User: What surface does this 71-residue minibinder cover on its target, a putative DNA-binding protein from the Terrabacteria group?

Target: MEGFTSINYGGNKTMESKQEIINLLNTSNLEYEVISHEAVFTIDEMLALNLPKAKFVAKNLFVRDDKKRNYFLFVVREEKMVNLKQIRERINSCPLSFASESDLYQYLSLPKGAVTPFGVINDKTHNVKVYIDADFKHSLIGVHPNENTATVWLKTKDLVDLIKQHGNQVEYIDF

Starting binder: MSEAFAAFVRYFERRGYEDLDESEIPSELGLDEDEFEELVNFIANKFGGTADAAADLSDEQIEVLIEEFKQ

The two are predicted to dock like this:
């Protein structure tokens, strides 16, 4: 007769990443909107969805320094093109490069197409530094809930507070 | 090896090149090393936000992006 032994170790049981973010927002008593949609991999595909509040949607860039010691998440107005040579001066960093999809999975447990600041809840080392476009200050922001098949809108301040509560550095900058 | 280089190696292989080395990719595009890095960054800015952005693009998409970049 096989027993029904329940063993609780430090391993995570898999839950849909979207549902983990929704649970976090609900338990944090935050106001948000969420819309499910087909998978998107580019900002152009995202804009073609014609979602409500599309003007608040951010694009998210996963970046690292040349020594692969520091990882950054740039949360940017969709119409801006980020120049990594200029940004390194503003954040006083070694030379910057885009990080890989392998890095994205390793540090944030995110699939390609789903780069998002919500991914920092998976950053157990609190090593990823978040820089948010100052244009989102005092605004709503639209980002993926760790899956590229949905978009969540919430107050930017609430997102910043969640990142800080998790223990990651977060700052506003001009991109 | 960066996925960006791999994507361009595959692009040229589909166009009939054989034994193309990664170091030859910038010159085959008519770019120096710095310009190639900027092309990779241009693509990453438009597609997905990581260095691997070119890996899933069609040949036609790559050609359009190269043209946009060089303007």
């Amino acid at each position: 007769m096989e027993g029904f032994t329940s063993i609780n170790y430090g391993g995570n049981k898999t839950m849909e990443s979207k549902q983990e973010i929704i649970n976090l927002l609900n338990t944090s008593n935050l106001e948000y909107e969420v819309i499910s949609h087909e998978a998107v991999f580019t900002i152009d595909e995202m804009l073609a969805l014609n979602l409500p509040k599309a003007k608040f949607v951010a694009k998210n860039l996963f970046v690292r320094d040349d020594k692969k010691r520091n990882y950054f998440l740039f949360v940017v107005r969709e119409e801006k093109m980020v120049n990594l040579k200029q940004i390194r001066e503003r954040i006083n960093s070694c030379p910057l490069s885009f990080a890989s999809e392998s890095d994205l999975y390793q540090y944030l447990s995110l699939p390609k197409g789903a780069v998002t600041p919500f991914g920092v809840i998976n950053d157990k080392t609190h090593n990823v530094k978040v820089y948010i476009d100052a244009d989102f200050k005092h605004s709503l922001i639209g980002v993926h809930p760790n899956e590229n098949t949905a978009t969540v809108w919430l107050k930017t301040k609430d997102l910043v507070d969640l990142i800080k509560q998790h223990g990651n550095q977060v700052e506003y900058i001009d991109f | 090896m960066s996925e960006a280089f791999a994507a361009f190696v595959r692009y040229f292989e589909r166009r009939g090149y054989e034994d193309l080395d990664e170091s030859e990719i910038p010159s085959e595009l008519g770019l120096d090393e710095d310009e190639f890095e900027e092309l990779v960054n241009f693509i990453a800015n438009k597609f997905g936000g990581t260095a691997d952005a070119a890996a899933d693009l069609s040949d036609e998409q790559i050609e359009v992006l190269i043209e946009e970049f060089k303007q």

Model: It covers target strand residues Lys59 to Phe62 and Phe98, plus loops around Phe41, Met81, Ser100 and Lys112, using its third helix and the following loop. All structures and outcomes here are computed, not measured. Each design mutates the best binder so far, called the template.

User: Would swapping the template for a design with Asn45 to Ile, Lys46 to Arg and Asp56 to Glu improve our hit?

Model: No, a large setback is predicted, with no reliable placement on the target. Binder Asn45 hydrogen-bonds to target Lys59 and the Val82 backbone. Ile lacks its polar amide, a plausible cause, though the other mutations may contribute.

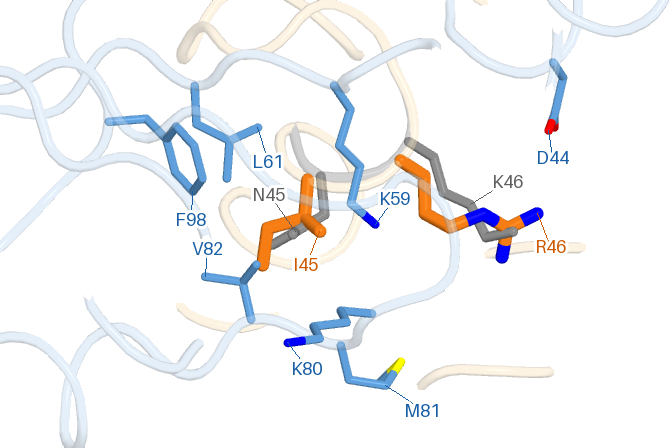
Asn45 to Ile and Lys46 to Arg, old side chains gray and new orange, with target Lys59, Met81 and Val82 in blue. Here and below, any dashes link polar atoms that lie close in one sampled model; only those that persist from model to model count as bonds in the text.

User: Do Asn41 to Phe, Asn45 to Leu and Thr50 to Ser improve recognition?

Model: No, predicted recognition worsens sharply. The original residues rest against target Phe98, Met81 and Ser100 respectively, while the mutant finds no convincing fit. Leu is about Asn's size, so lost polarity may matter.

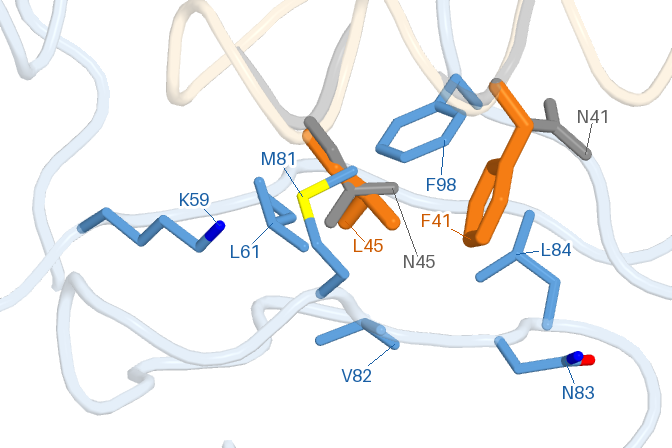
Asn45 to Leu and Asn41 to Phe, with target Met81, Val82 and Phe98.

User: Do Thr50 to Tyr and Asp52 to Lys sacrifice predicted binding strength?

Model: Yes, much of the predicted strength goes, and the complex becomes uncertain. Both original residues touch target Ser100, and binder Asp52 hydrogen-bonds to the backbone of target Glu101. Lys would complement that glutamate's charge, but losing the bond or accommodating bulky Tyr may cost more.

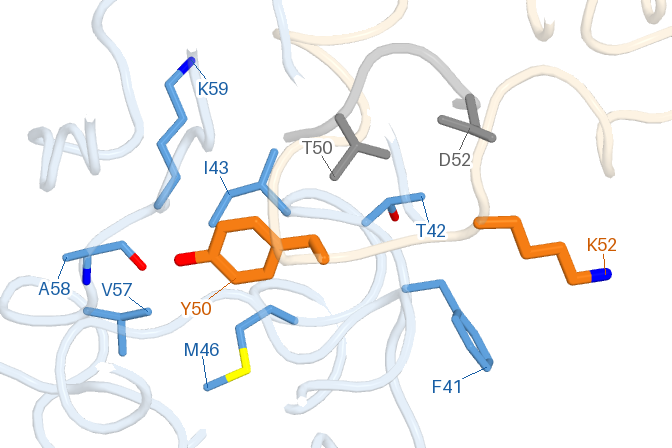
Thr50 to Tyr and Asp52 to Lys, with target Phe41, Thr42 and Ile43.

User: Rate Asn41 to Asp with Asp56 to Asn: helps, hurts, or neutral?

Model: It helps in the prediction and becomes the template. Binder position 41 still touches target Phe98. Binder Asn56 trades a salt bridge with target Lys112 for packing on target Phe41 and a hydrogen bond to Glu101. Relieving repulsion from that glutamate may explain the gain, although neither mutation is tested alone.

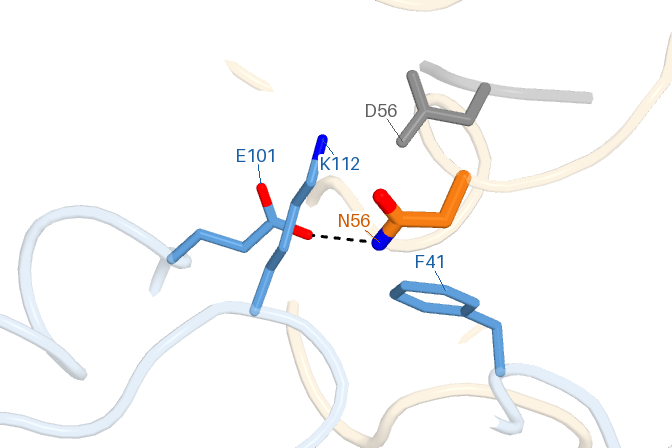
Asp56 to Asn, with target Phe41, Glu101 and Lys112.

User: With Phe47 to Thr, Ala51 to Val and Leu57 to Ser, is the binder predicted to be stronger or weaker?

Model: Far weaker, as modelled, with no dependable bound arrangement. In the template, Phe47 leans on target Thr42, which binder Leu57 only grazes. Binder Ala51 meets target Phe98 and pairs backbones with Ala99. Branched Val may crowd that pairing, or removing two hydrophobic side chains may loosen the binder.

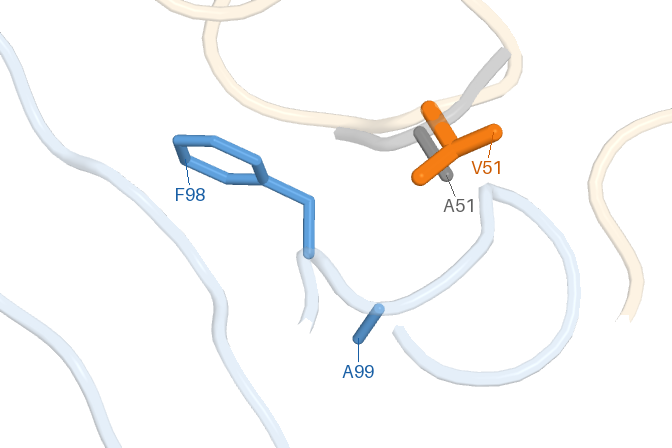
Ala51 to Val, with target Phe98 and Ala99.

User: Is weaker binding predicted for Met1 to Arg, Phe42 to Met and Asn45 to Leu?

Model: Yes, much weaker binding is predicted, and no clear interface emerges. Binder Met1 hardly reaches the target, whereas Phe42 and Asn45 both contact target Met81. Disturbing that patch and its neighbouring hydrogen bonds seems the likelier cause.

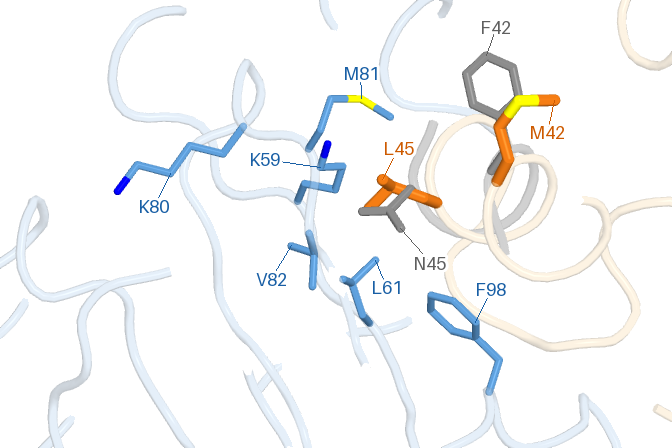
Asn45 to Leu and Phe42 to Met, with target Lys59, Met81 and Val82.

User: Would adopting Asp41 to Leu and Thr50 to Arg improve our hit?

Model: No, the prediction is a major setback, leaving the binder's position unresolved. Leu might suit target Phe98, which binder Asp41 touches. However, long Arg may not fit where compact Thr sits against target Ser100 and Glu101.

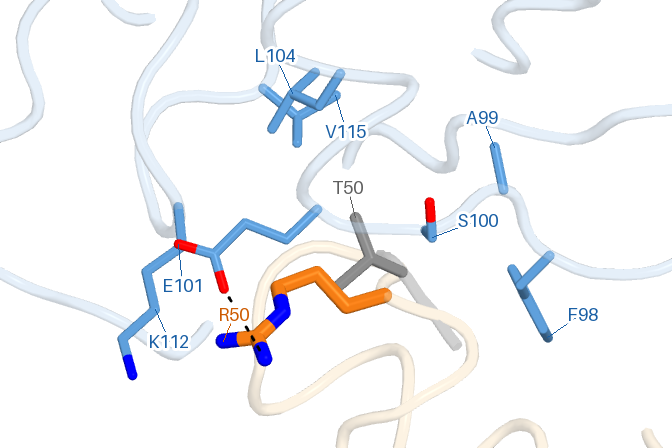
Thr50 to Arg, with target Ser100, Glu101 and Lys112.

User: Do Lys46 to Met, Thr50 to Ile and Ala51 to Leu confer better recognition?

Model: No, computed recognition is far worse, without a trustworthy complex. Binder Lys46 lies against target Met81, while the other two line target Phe98 to Glu101. Added bulk there may prevent the backbones from meeting.

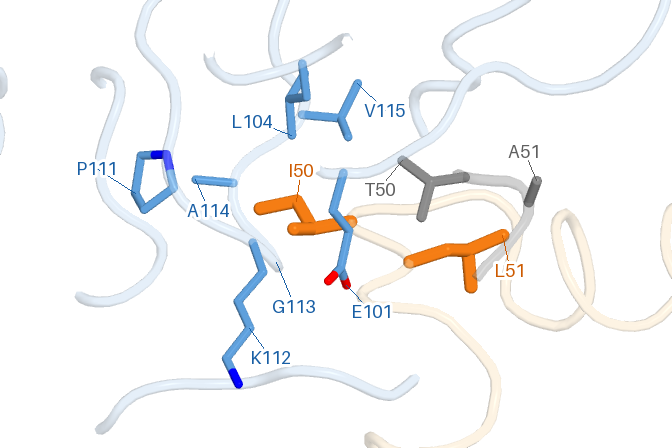
Thr50 to Ile and Ala51 to Leu, with target Glu101, Leu104 and Lys112.

User: Are Asp52 to Pro and Asn56 to Asp expected to cost binding strength?

Model: Yes, predicted strength falls steeply, and the new contacts cannot be assigned. Both template residues hydrogen-bond to target Glu101. Pro constrains the loop and Asp restores a negative charge near that glutamate, so either could be responsible.

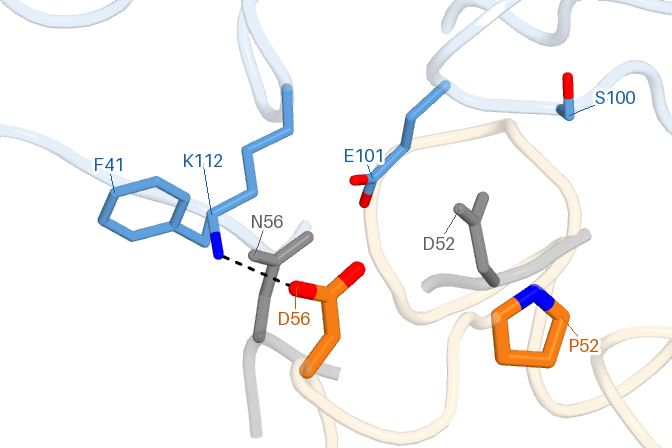
Asn56 to Asp and Asp52 to Pro, with target Ser100, Glu101 and Lys112.

User: How would you rate Asn45 to Phe with Gly48 to Ser?

Model: It is predicted to hurt badly, giving no settled binding mode. Phe cannot reproduce Asn's side-chain hydrogen bonding to the target Val82 backbone. Binder Gly48 only brushes the target, but its flexibility may help the loop turn.

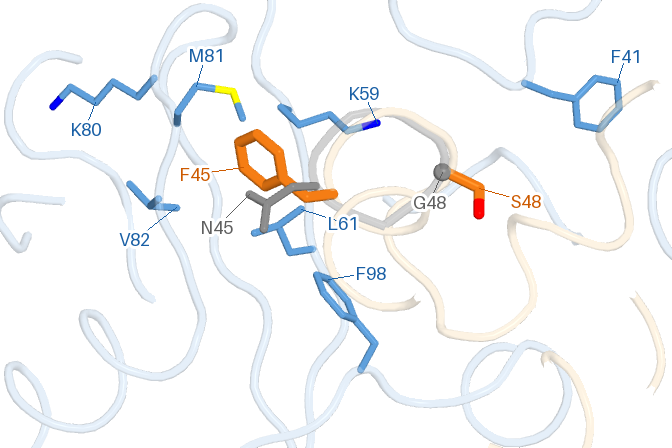
Asn45 to Phe and Gly48 to Ser, with target Phe41, Lys59 and Val82.

User: Are Glu38 to Asp, Ala44 to Val and Phe47 to Ala predicted to make a stronger binder or a weaker one?

Model: A stronger one by prediction, and the new template. Binder positions 44 and 47 keep touching target Phe98 and Thr42 respectively, while 38 has no lasting contact. Binder Asn45 gains a hydrogen bond to target Lys59, and binder Lys46 pairs backbones with target Ile43, although some packing is lost. Smaller Ala47 may allow that approach, but its effect is not isolated.

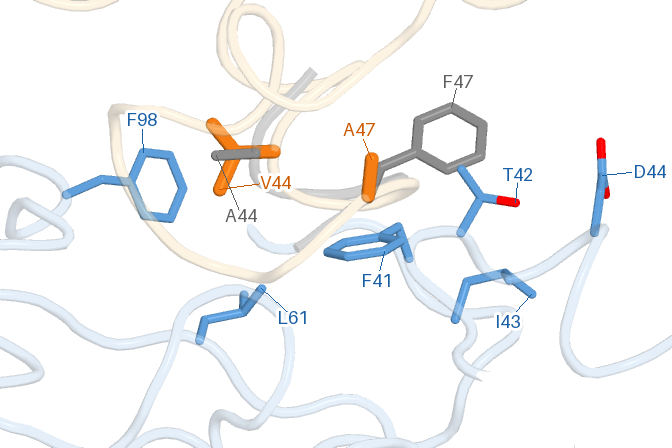
Phe47 to Ala and Ala44 to Val, with target Thr42, Ile43 and Phe98.

User: Is poorer binding expected from Glu28 to Leu and Val44 to Ala?

Model: No, better binding is expected, and this becomes the template. Restored Ala44 still meets target Phe98, and binder position 28 has no steady contact either way. Binder Lys46 and Thr50 regain packing on target Met81 and Glu101, while binder Gly48 loses a backbone bond to target Phe41. These contacts don't reveal which mutation helps.

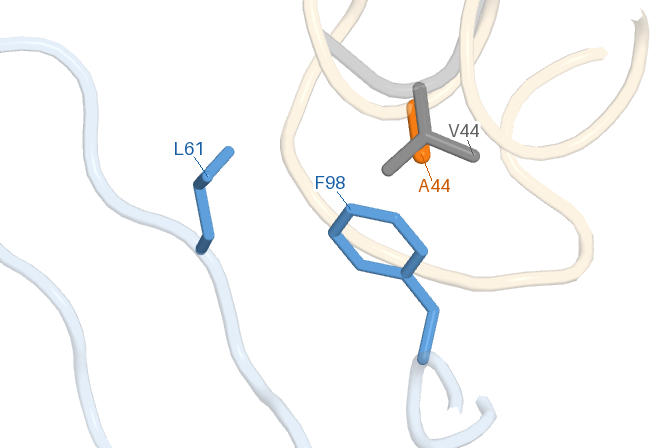
Val44 to Ala, with target Leu61 and Phe98.

User: Would switching to Glu3 to Asn with Glu68 to Met be an improvement?

Model: No, a setback is predicted. Binder Glu3 skims target Ser100, binder Glu68 sits near the like-charged target Asp44, and neither replacement holds a contact. Removing repulsion should help, so the contacts don't explain this.

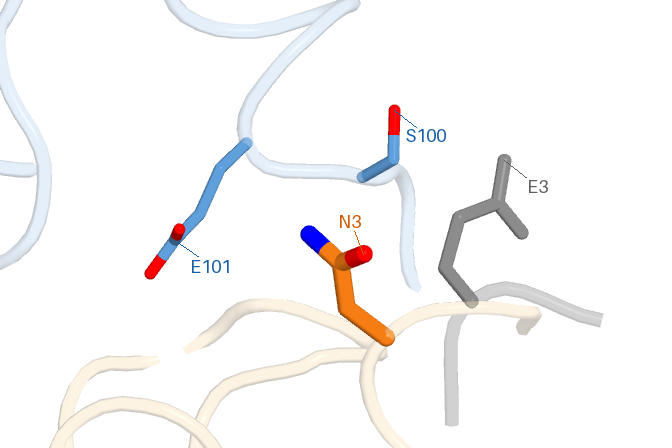
Glu3 to Asn, with target Ser100 and Glu101.

User: Do Thr50 to Ile and Asn56 to Asp improve recognition?

Model: No, modelled recognition worsens greatly. Binder Ile50 touches target Glu101 and Lys112, but both it and binder Asp52 lose their packing on target Ser100. Binder Asp56 exchanges the hydrogen bond to target Glu101 for a salt bridge with Lys112, apparently too little compensation.

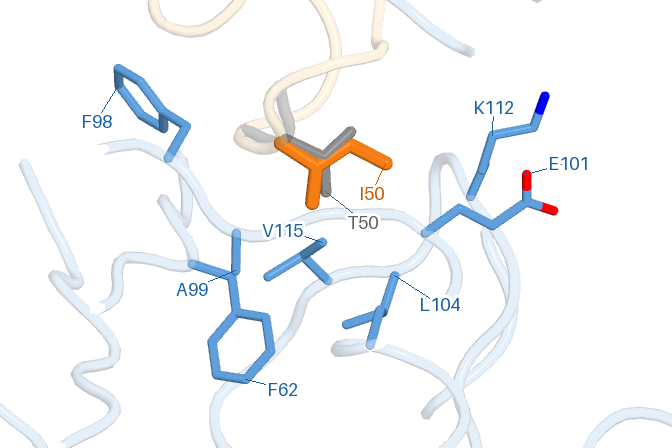
Thr50 to Ile, with target Glu101 and Lys112.

User: Is computed binding strength sacrificed with Gly48 to Asp and Ala51 to Pro?

Model: Yes, a large loss is predicted. Pro has no backbone NH, and position 51 loses its bond to target Ala99 and most contact with Phe98. Binder Gly49 also loses its bond to target Phe62, and binder Thr50 its packing. Asp48 bonds to the target Phe41 backbone and salt bridges form elsewhere, but the loop's original fit seems to matter more.

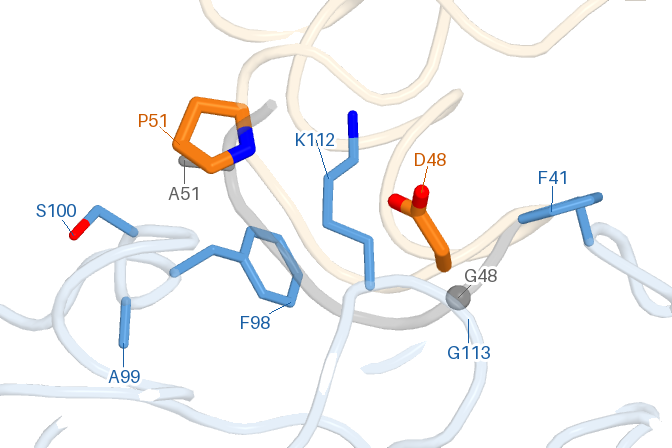
Gly48 to Asp and Ala51 to Pro, with target Phe41, Phe98, Ala99 and Lys112.

User: Which design is best overall?

Model: The template carrying Glu28 to Leu, Glu38 to Asp, Asn41 to Asp, Phe47 to Ala and Asp56 to Asn. It is predicted to bind far better than the start, with a confidently modelled interface.

Its sequence: MSEAFAAFVRYFERRGYEDLDESEIPSLLGLDEDEFEDLVDFIANKAGGTADAAANLSDEQIEVLIEEFKQ

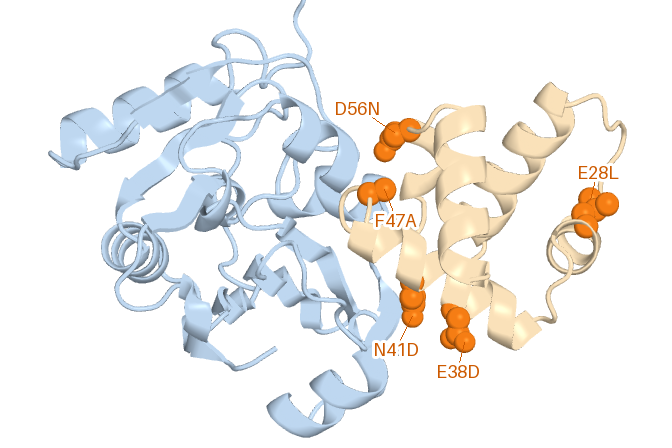
The final complex, target pale blue and binder pale orange, with side chains that differ from the start as orange spheres.

User: What does this target want from a binder?

Model: The predictions favor polar Asn45 bonding to target Lys59 and Val82, with binder Phe42 and Lys46 against target Met81, and binder Asp41 and small Ala44 against target Phe98. In the binder loop, they favor compact residues: Gly49 and Ala51 pairing with the target backbone, Thr50 and Asp52 along target Ser100 and Glu101, and neutral Asn56 beside that glutamate. Binder position 47 needs no aromatic ring.

They disfavor hydrophobic replacements at binder position 45, extra bulk or proline at 50 to 52, and negative charge at 56, even when it brings a salt bridge. Because the mutations come in groups, each of these preferences remains an inference.